Designing a nanobody against a plant cystatin domain

The target is a cystatin domain-containing protein from Tetracentron sinense, and the sequence used may be only one domain of it. The binding site is a face of beta strands with its neighbouring loops.

Target sequence: MAIVEVNVGNWRATLTGVWEPIIDVKNPHVLEIGEFAVTEHNKEAKTHLKFKSVVRGATQIVAAGVNYLLVVAAMDGGVTKYYEAGVYESCMGYKKLTSFNNILG

Starting nanobody (VHH): QVQLQESGGGLVQAGGSLRLSCAASGSISGNNEWTWYRQAPGKQREWVATMFASGITFYASSVEGRFTLSRDNAKNTVYLQMNSLKPEDTAVYYCNLWLPPRDYWGQGTQVTVSS

The two are predicted to dock like this:
């Protein structure tokens, strides 16, 4: 397992293939990924969720990019709800929503 | 109201193993996020491991490869298997269950690893 240093805002990944926690969930790039997830979900599910924030998350460095697993807060008709979202981002900047699920309390 | 009870702590020699349990009482629905934290005397609370609702687990680098999370949904219980324990793992271990938007905390269980 190789150690790769990835500079995505204010956080670093130290191991490839391993999920690592996101220390700064307010990092602009992390927020961009969270907003992308909500926007893509809206397109696919024909919904109108409004992205609010990233609550927590983790990254996994892979050969060609980074997998993100985020918990995002989003407004659904004035009510804040929480979603677990997966996003793949390639080293070339291509992004793909890989999962999006409501978290029930 | 949800209540959490940790168990399985104790005194163990370096190199040994312990399995911590955290059981939830009360009504919880679906799979939710479980997290273990630990706090050694005089230090800030440290994140140890999280299991996402999806079942994906991830760990602090200091415990990766030695600690394993698992859960039993029928018993509303999460487990932390702690292998190859080191004196630096000595702490009170707290479990957390996140049922958005609320966090529920256990009272903690002491783990002491002697050299």
């Amino acid at each position: 397992m190789a150690i790769v240093e990835v500079n995505v805002g204010n956080w670093r990944a130290t191991l490839t293939g391993v999920w690592e926690p996101i220390i700064d969930v307010k990092n602009p790039h992390v927020l961009e990924i969270g907003e992308f997830a909500v926007t893509e979900h809206n397109k696919e599910a024909k919904t109108h969720l409004k992205f609010k924030s990233v609550v927590r998350g983790a990254t996994q460095i892979v050969a060609a990019g980074v997998n993100y697993l985020l918990v995002v807060a989003a407004m659904d008709g004035g009510v804040t709800k929480y979603y677990e979202a997966g996003v793949y981002e390639s080293c070339m900047g291509y992004k793909k929503l890989t999962s999006f699920n409501n978290i029930l309390g | 109201q949800v209540q959490l009870q940790e168990s399985g702590g104790g005194l163990v020699q370096a190199g040994g193993s312990l399995r911590l349990s955290c059981a939830a009482s009360g009504s919880i629905s679906g799979n939710n996020e479980w997290t273990w934290y630990r706090q050694a005397p005089g230090k800030q609370r440290e994140w140890v491991a999280t299991m996402f609702a999806s079942g994906i687990t991830f760990y602090a680098s200091s415990v990766e490869g030695r600690f394993t999370l698992s859960r039993d949904n029928a018993k509303n219980t999460v487990y932390l298997q702690m292998n190859s324990l080191k004196p630096e793992d000595t702490a009170v271990y707290y479990c957390n269950l996140w049922l958005p938007p609320r966090d529920y905390w256990g009272q903690g269980t002491q783990v002491t690893v002697s050299s």

Residues are numbered sequentially along each chain, not by an antibody scheme. Every structure and binding effect here is a computed prediction, not a measurement.

In the starting model, the binder's CDR2 lies against target W19, P21, G57, A58, L69 and E84. CDR3 covers target V55, R56, V71, Y82, I103 and G105, while CDR1 reaches R56 and G105. This design is the first running best, and each variant is built on the running best of the moment.

1. With F52W, W98Y and R102K, the binder is predicted to bind the target less readily. Binder F52 in CDR2 rests on target G57, L69 and E84, and binder W98 in CDR3 spans target V55, R56, V71 and Y82. Binder R102 has no lasting contact. The variant cannot be placed reliably, and with two aromatic contacts altered together, neither can be singled out.

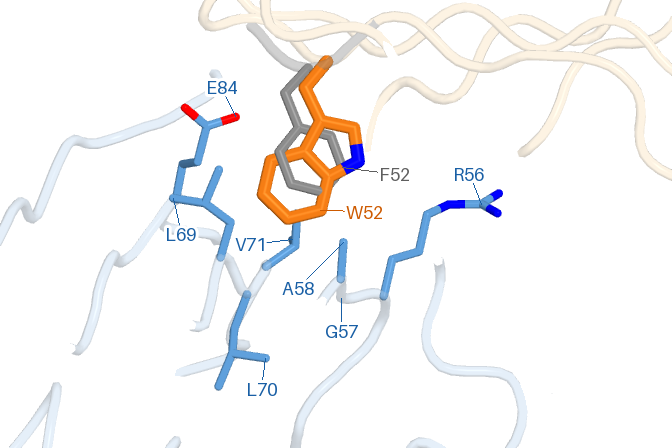
F52W beside target R56, G57, L69, V71 and E84, with the old side chain gray, the new one orange and target residues blue. Here and below, any dashes link polar atoms that lie close in one sampled model; the text goes by what most predictions agree on, which may be fewer bonds.

2. T57E in the binder is expected to lower affinity for the target. This CDR2 threonine only grazes target W19, and the glutamate variant has no dependable bound model. The contacts do not explain the loss.

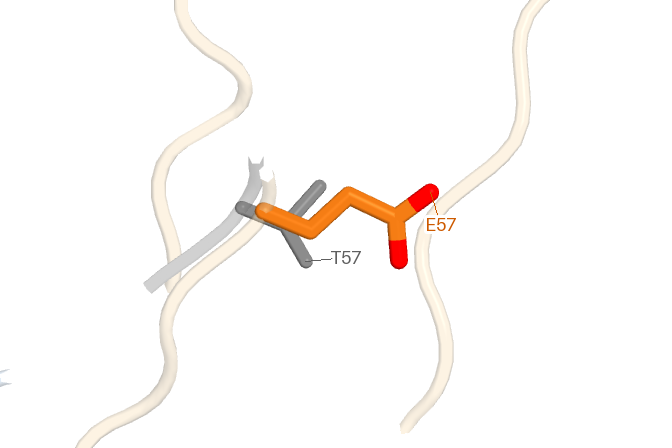
T57E, with no target residue near enough to be drawn.

3. After F52Y, the binder shows a predicted loss in affinity relative to the running best. Tyrosine adds only a hydroxyl to the ring lying on target G57, L69 and E84, yet the binding geometry becomes uncertain. One possibility is that the hydroxyl is partly buried without a hydrogen-bond partner.

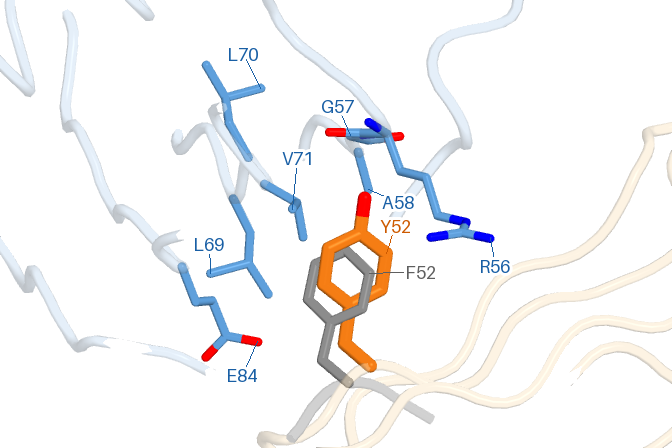
F52Y near target G57, L69, V71 and E84.

4. Carrying T57F, the binder is modelled as binding less readily. Its placement is unresolved, so no new contact with target W19 can be claimed. Since a charged and an aromatic replacement both fare worse, the beta-branched threonine may help to shape CDR2.

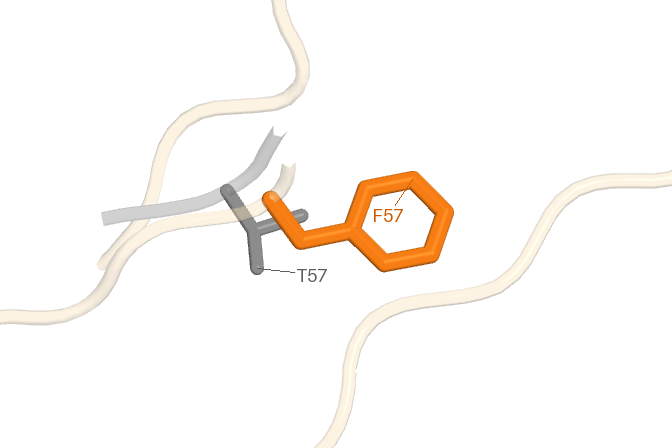
T57F, shown without target residues because none lies close enough.

5. E33A, F58I and Y59W together are expected to lower affinity. Alanine cannot keep the salt bridge from binder E33 in CDR1 to target R56. In CDR2, isoleucine replaces a ring lying across target W19, P21 and A58, while binder Y59 only skims W19. No trustworthy complex emerges to separate these effects.

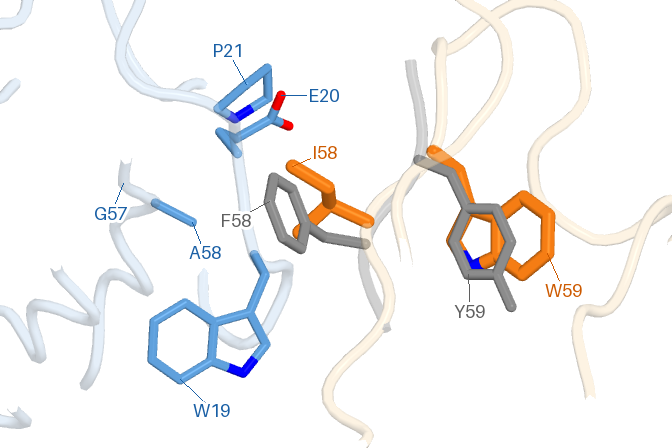
F58I and Y59W near target W19, P21 and A58.

6. After F52W, W98Y and P100A, the binder has a computed loss in affinity. The aromatic pair from variant 1 returns, now with a change to the CDR3 proline that sits against target Y82 and I103. Again the binding mode is unclear. The shared pair is a suspect, although the proline change may also contribute.

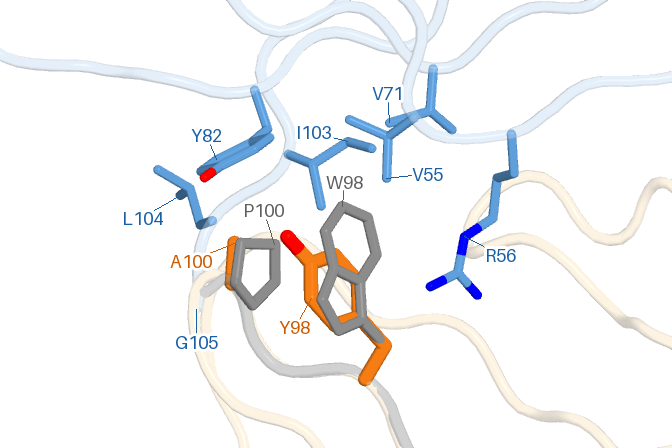
W98Y and P100A, laid onto the earlier design's pose, with target V55, R56, V71, Y82 and I103.

7. With S54Y, L99Q and D103F, the binder is predicted to bind less readily. Binder S54 in CDR2 hydrogen-bonds to target E84 through both backbone and side chain, an arrangement that a bulky tyrosine could disturb. In CDR3, binder L99 lies on target G105 and binder D103 brushes target R56. The variant has no settled position on the target, so the cause stays open.

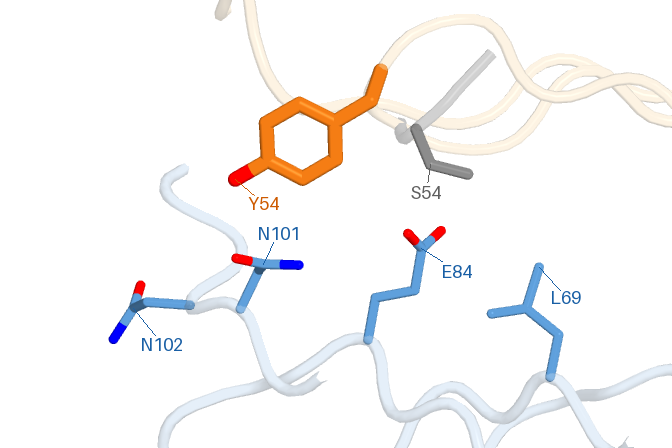
S54Y near target L69, E84, N101 and N102.

8. S29R, E33I and L99Y in the binder are expected to raise affinity for the target. In CDR1, position 29 gives up a hydrogen bond to the backbone of target G105 and only brushes L104. Position 33 trades its salt bridge with target R56 for packing on V71, which binder F52 now reaches too. Binder Y99 lies on target L104, where the leucine met G105. Added nonpolar contact may outweigh the lost polar bonds, though no single substitution can take the credit. Binder D103 also forms a salt bridge with target R56 in this design, which becomes the running best.

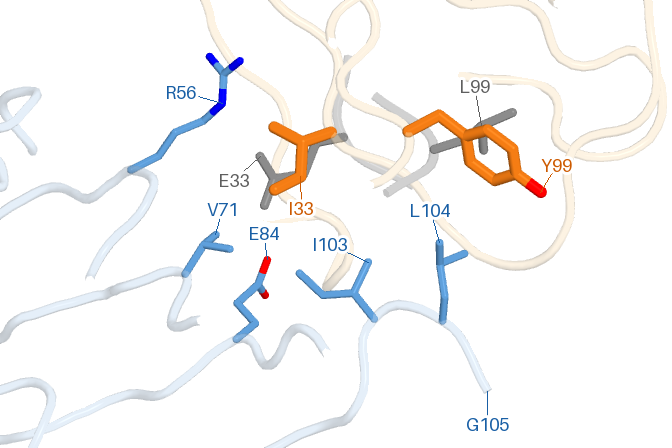
E33I and L99Y among target R56, V71, I103, L104 and G105.

9. After F52W, W98Y and P100A on this new background, the binder shows a predicted loss in affinity. Binder F52 now includes target V71 among its contacts, W98 keeps its broad patch, and P100 meets target Y82 and L104. As in variant 6, changing them together leaves no reliable bound structure.

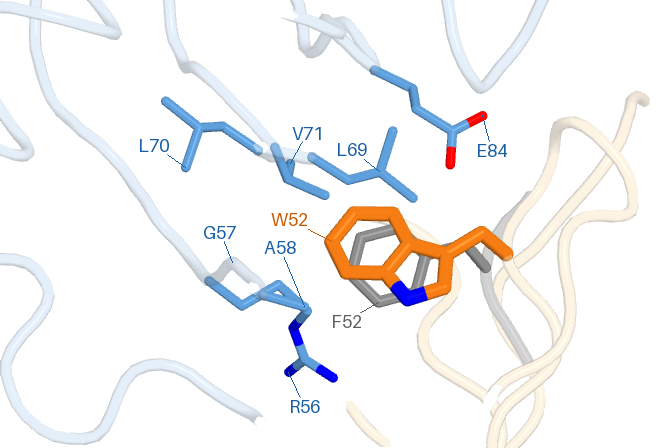
F52W with target R56, G57, L69, V71 and E84.

10. Given F52W alone, the binder is computed to bind less readily. The phenylalanine fits against target G57, L69, V71 and E84, whereas the tryptophan variant cannot be positioned with confidence. The larger ring may be hard to accommodate with its present neighbours. It also means that the earlier losses cannot simply be blamed on W98Y.

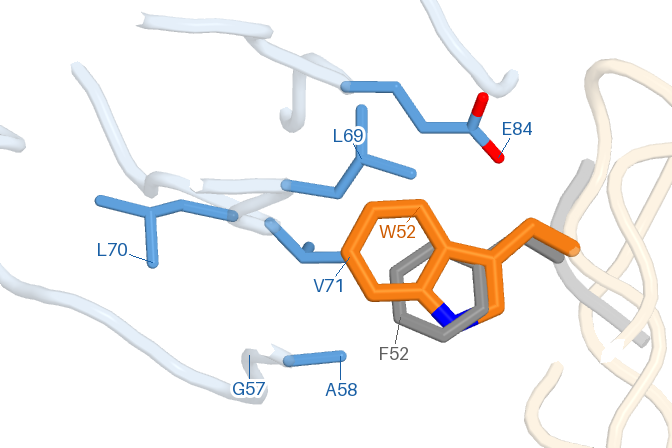
F52W against target G57, A58, L69, V71 and E84.

11. S54M, I56M and N96W are expected to lower affinity sharply. Methionine removes the hydroxyl that binder S54 offers target E84, and a second methionine replaces the branched CDR2 side chain on target L69. Tryptophan adds bulk at CDR3 position 96, which had only slight contact with target R56. Without a credible model of the complex, any of these could be responsible.

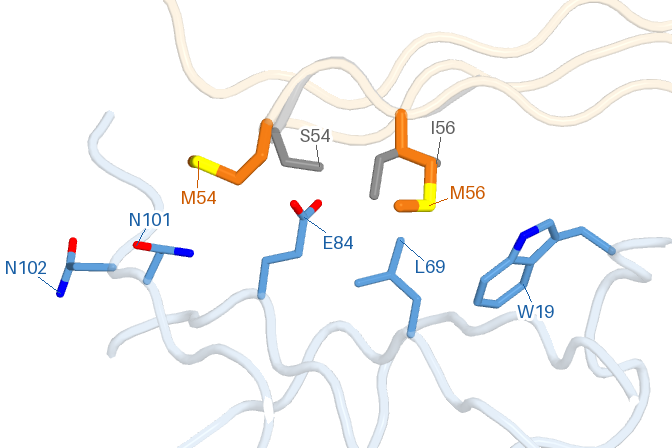
S54M and I56M near target W19, L69 and E84.

12. After D103Y, the binder shows a large predicted loss in affinity. Binder D103 makes the salt bridge with target R56, which neutral tyrosine cannot maintain, and the variant's placement is uncertain. This isolated change suggests that the charge pair matters, perhaps especially now that binder E33 is gone.

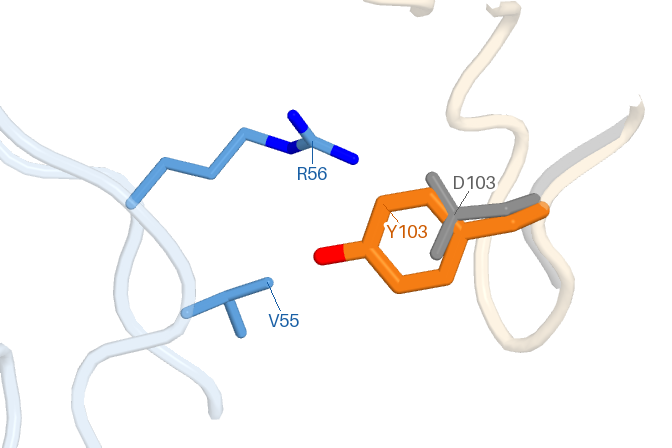
D103Y, laid onto the earlier design's pose, beside target V55 and R56.

13. With N31K, F52W and F58M, the binder is predicted to bind far more readily. Binder W52 keeps the phenylalanine's contacts and extends to target R56. Binder M58 stays on target W19 and A58, leaving P21 and gaining L69. In CDR1, K31 only skims target I103 and L104, as the asparagine did, and binder I33 no longer packs against target V71. F52W alone was unfavorable, so its effect depends on its companions. Flexible methionine may make room for the larger ring, but a role for the lysine is not excluded. All three carry forward in the new running best.

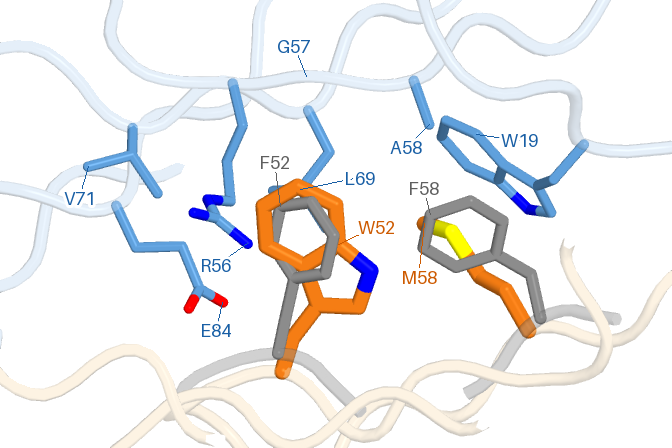
F52W and F58M against target W19, R56, G57, A58, L69, V71 and E84.

14. P100A in the binder is expected to raise affinity. Alanine keeps the contact with target Y82 and drops the one with L104, so added contact at this position does not explain the gain. Removing the proline ring may let CDR3 settle more comfortably. A substitution present in the unfavorable variants 6 and 9 thus helps on this background, and it joins the running best.

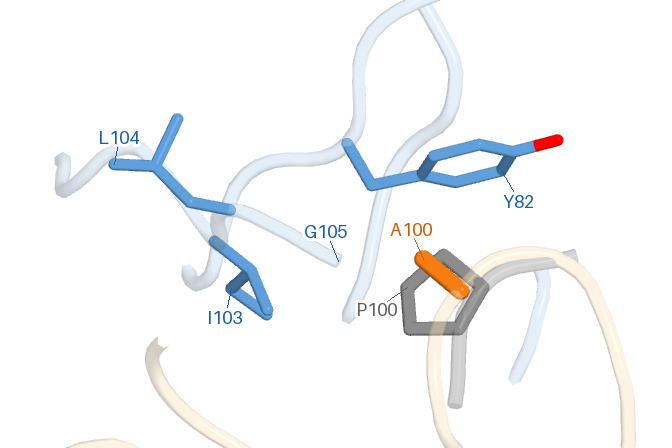
P100A near target Y82, I103, L104 and G105.

15. After P101I, the binder shows a large computed loss in affinity. This CDR3 proline also lies on target Y82, and the isoleucine variant has no well-defined binding mode. Both side chains are nonpolar, so proline's compact shape or its restraint of the backbone is probably what matters. Adjacent prolines need not play the same role.

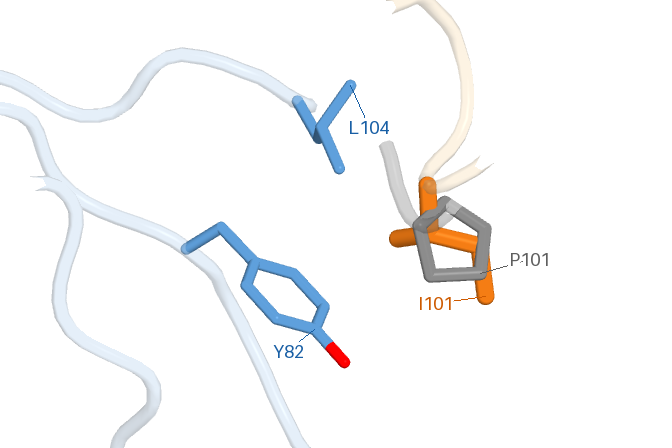
P101I beside target Y82 and L104.

16. Carrying G30I, I33R and W52M, the binder is predicted to bind far less readily. In CDR1, isoleucine replaces a flexible glycine at the edge of target L104, and arginine brings positive charge close to target R56. Methionine removes the broad ring covering target R56, G57, L69, V71 and E84. Each is a plausible liability, but no convincing complex is obtained and none is tested alone.

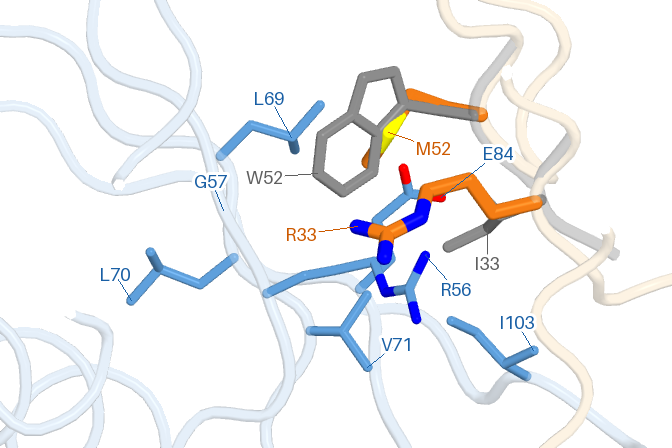
W52M and I33R, laid onto the earlier design's pose, with target R56, G57, L69, V71, E84 and I103.

The best design overall is variant 14, which carries S29R, N31K, E33I, F52W, F58M, L99Y and P100A. It is predicted to bind far better than the starting nanobody, and its interface is modelled with confidence.

Final sequence: QVQLQESGGGLVQAGGSLRLSCAASGSIRGKNIWTWYRQAPGKQREWVATMWASGITMYASSVEGRFTLSRDNAKNTVYLQMNSLKPEDTAVYYCNLWYAPRDYWGQGTQVTVSS

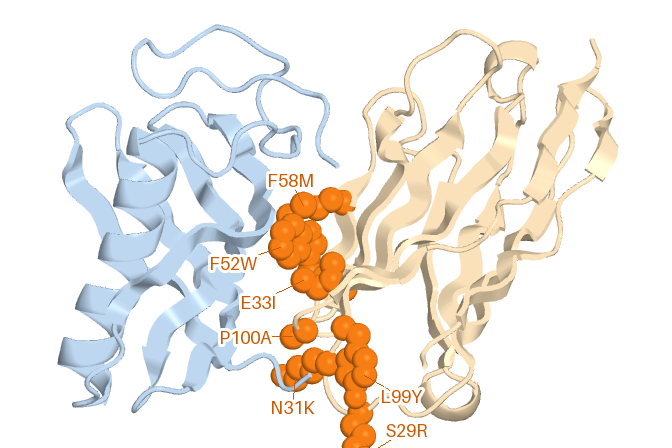
The final complex, with the target pale blue, the binder pale orange and the side chains that differ from the start as orange spheres.

On this target, the predictions favor broad aromatic cover of the strand face. Binder W52 lies over target R56, G57, L69, V71 and E84, and binder W98 over V55, R56, V71, Y82 and I103. Tryptophan at 52 is favored only in company, here with K31 and the flexible, nonpolar M58 on target W19, A58 and L69. Target Y82 suits compact side chains, with alanine at binder position 100 and proline at 101. At the edges, binder Y99 meets target G105, while framework W47 and S61 meet target P21 and V18.

The favored polar anchors are an aspartate at binder position 103, paired with target R56, and backbone hydrogen bonds from binder A53 and S54 to target E84. The predictions argue against tyrosine at binder position 52 or 103, isoleucine at 101, and glutamate or phenylalanine at 57. Bulkier residues at 54 and tyrosine at 98 also look risky, but that evidence comes only from combined substitutions.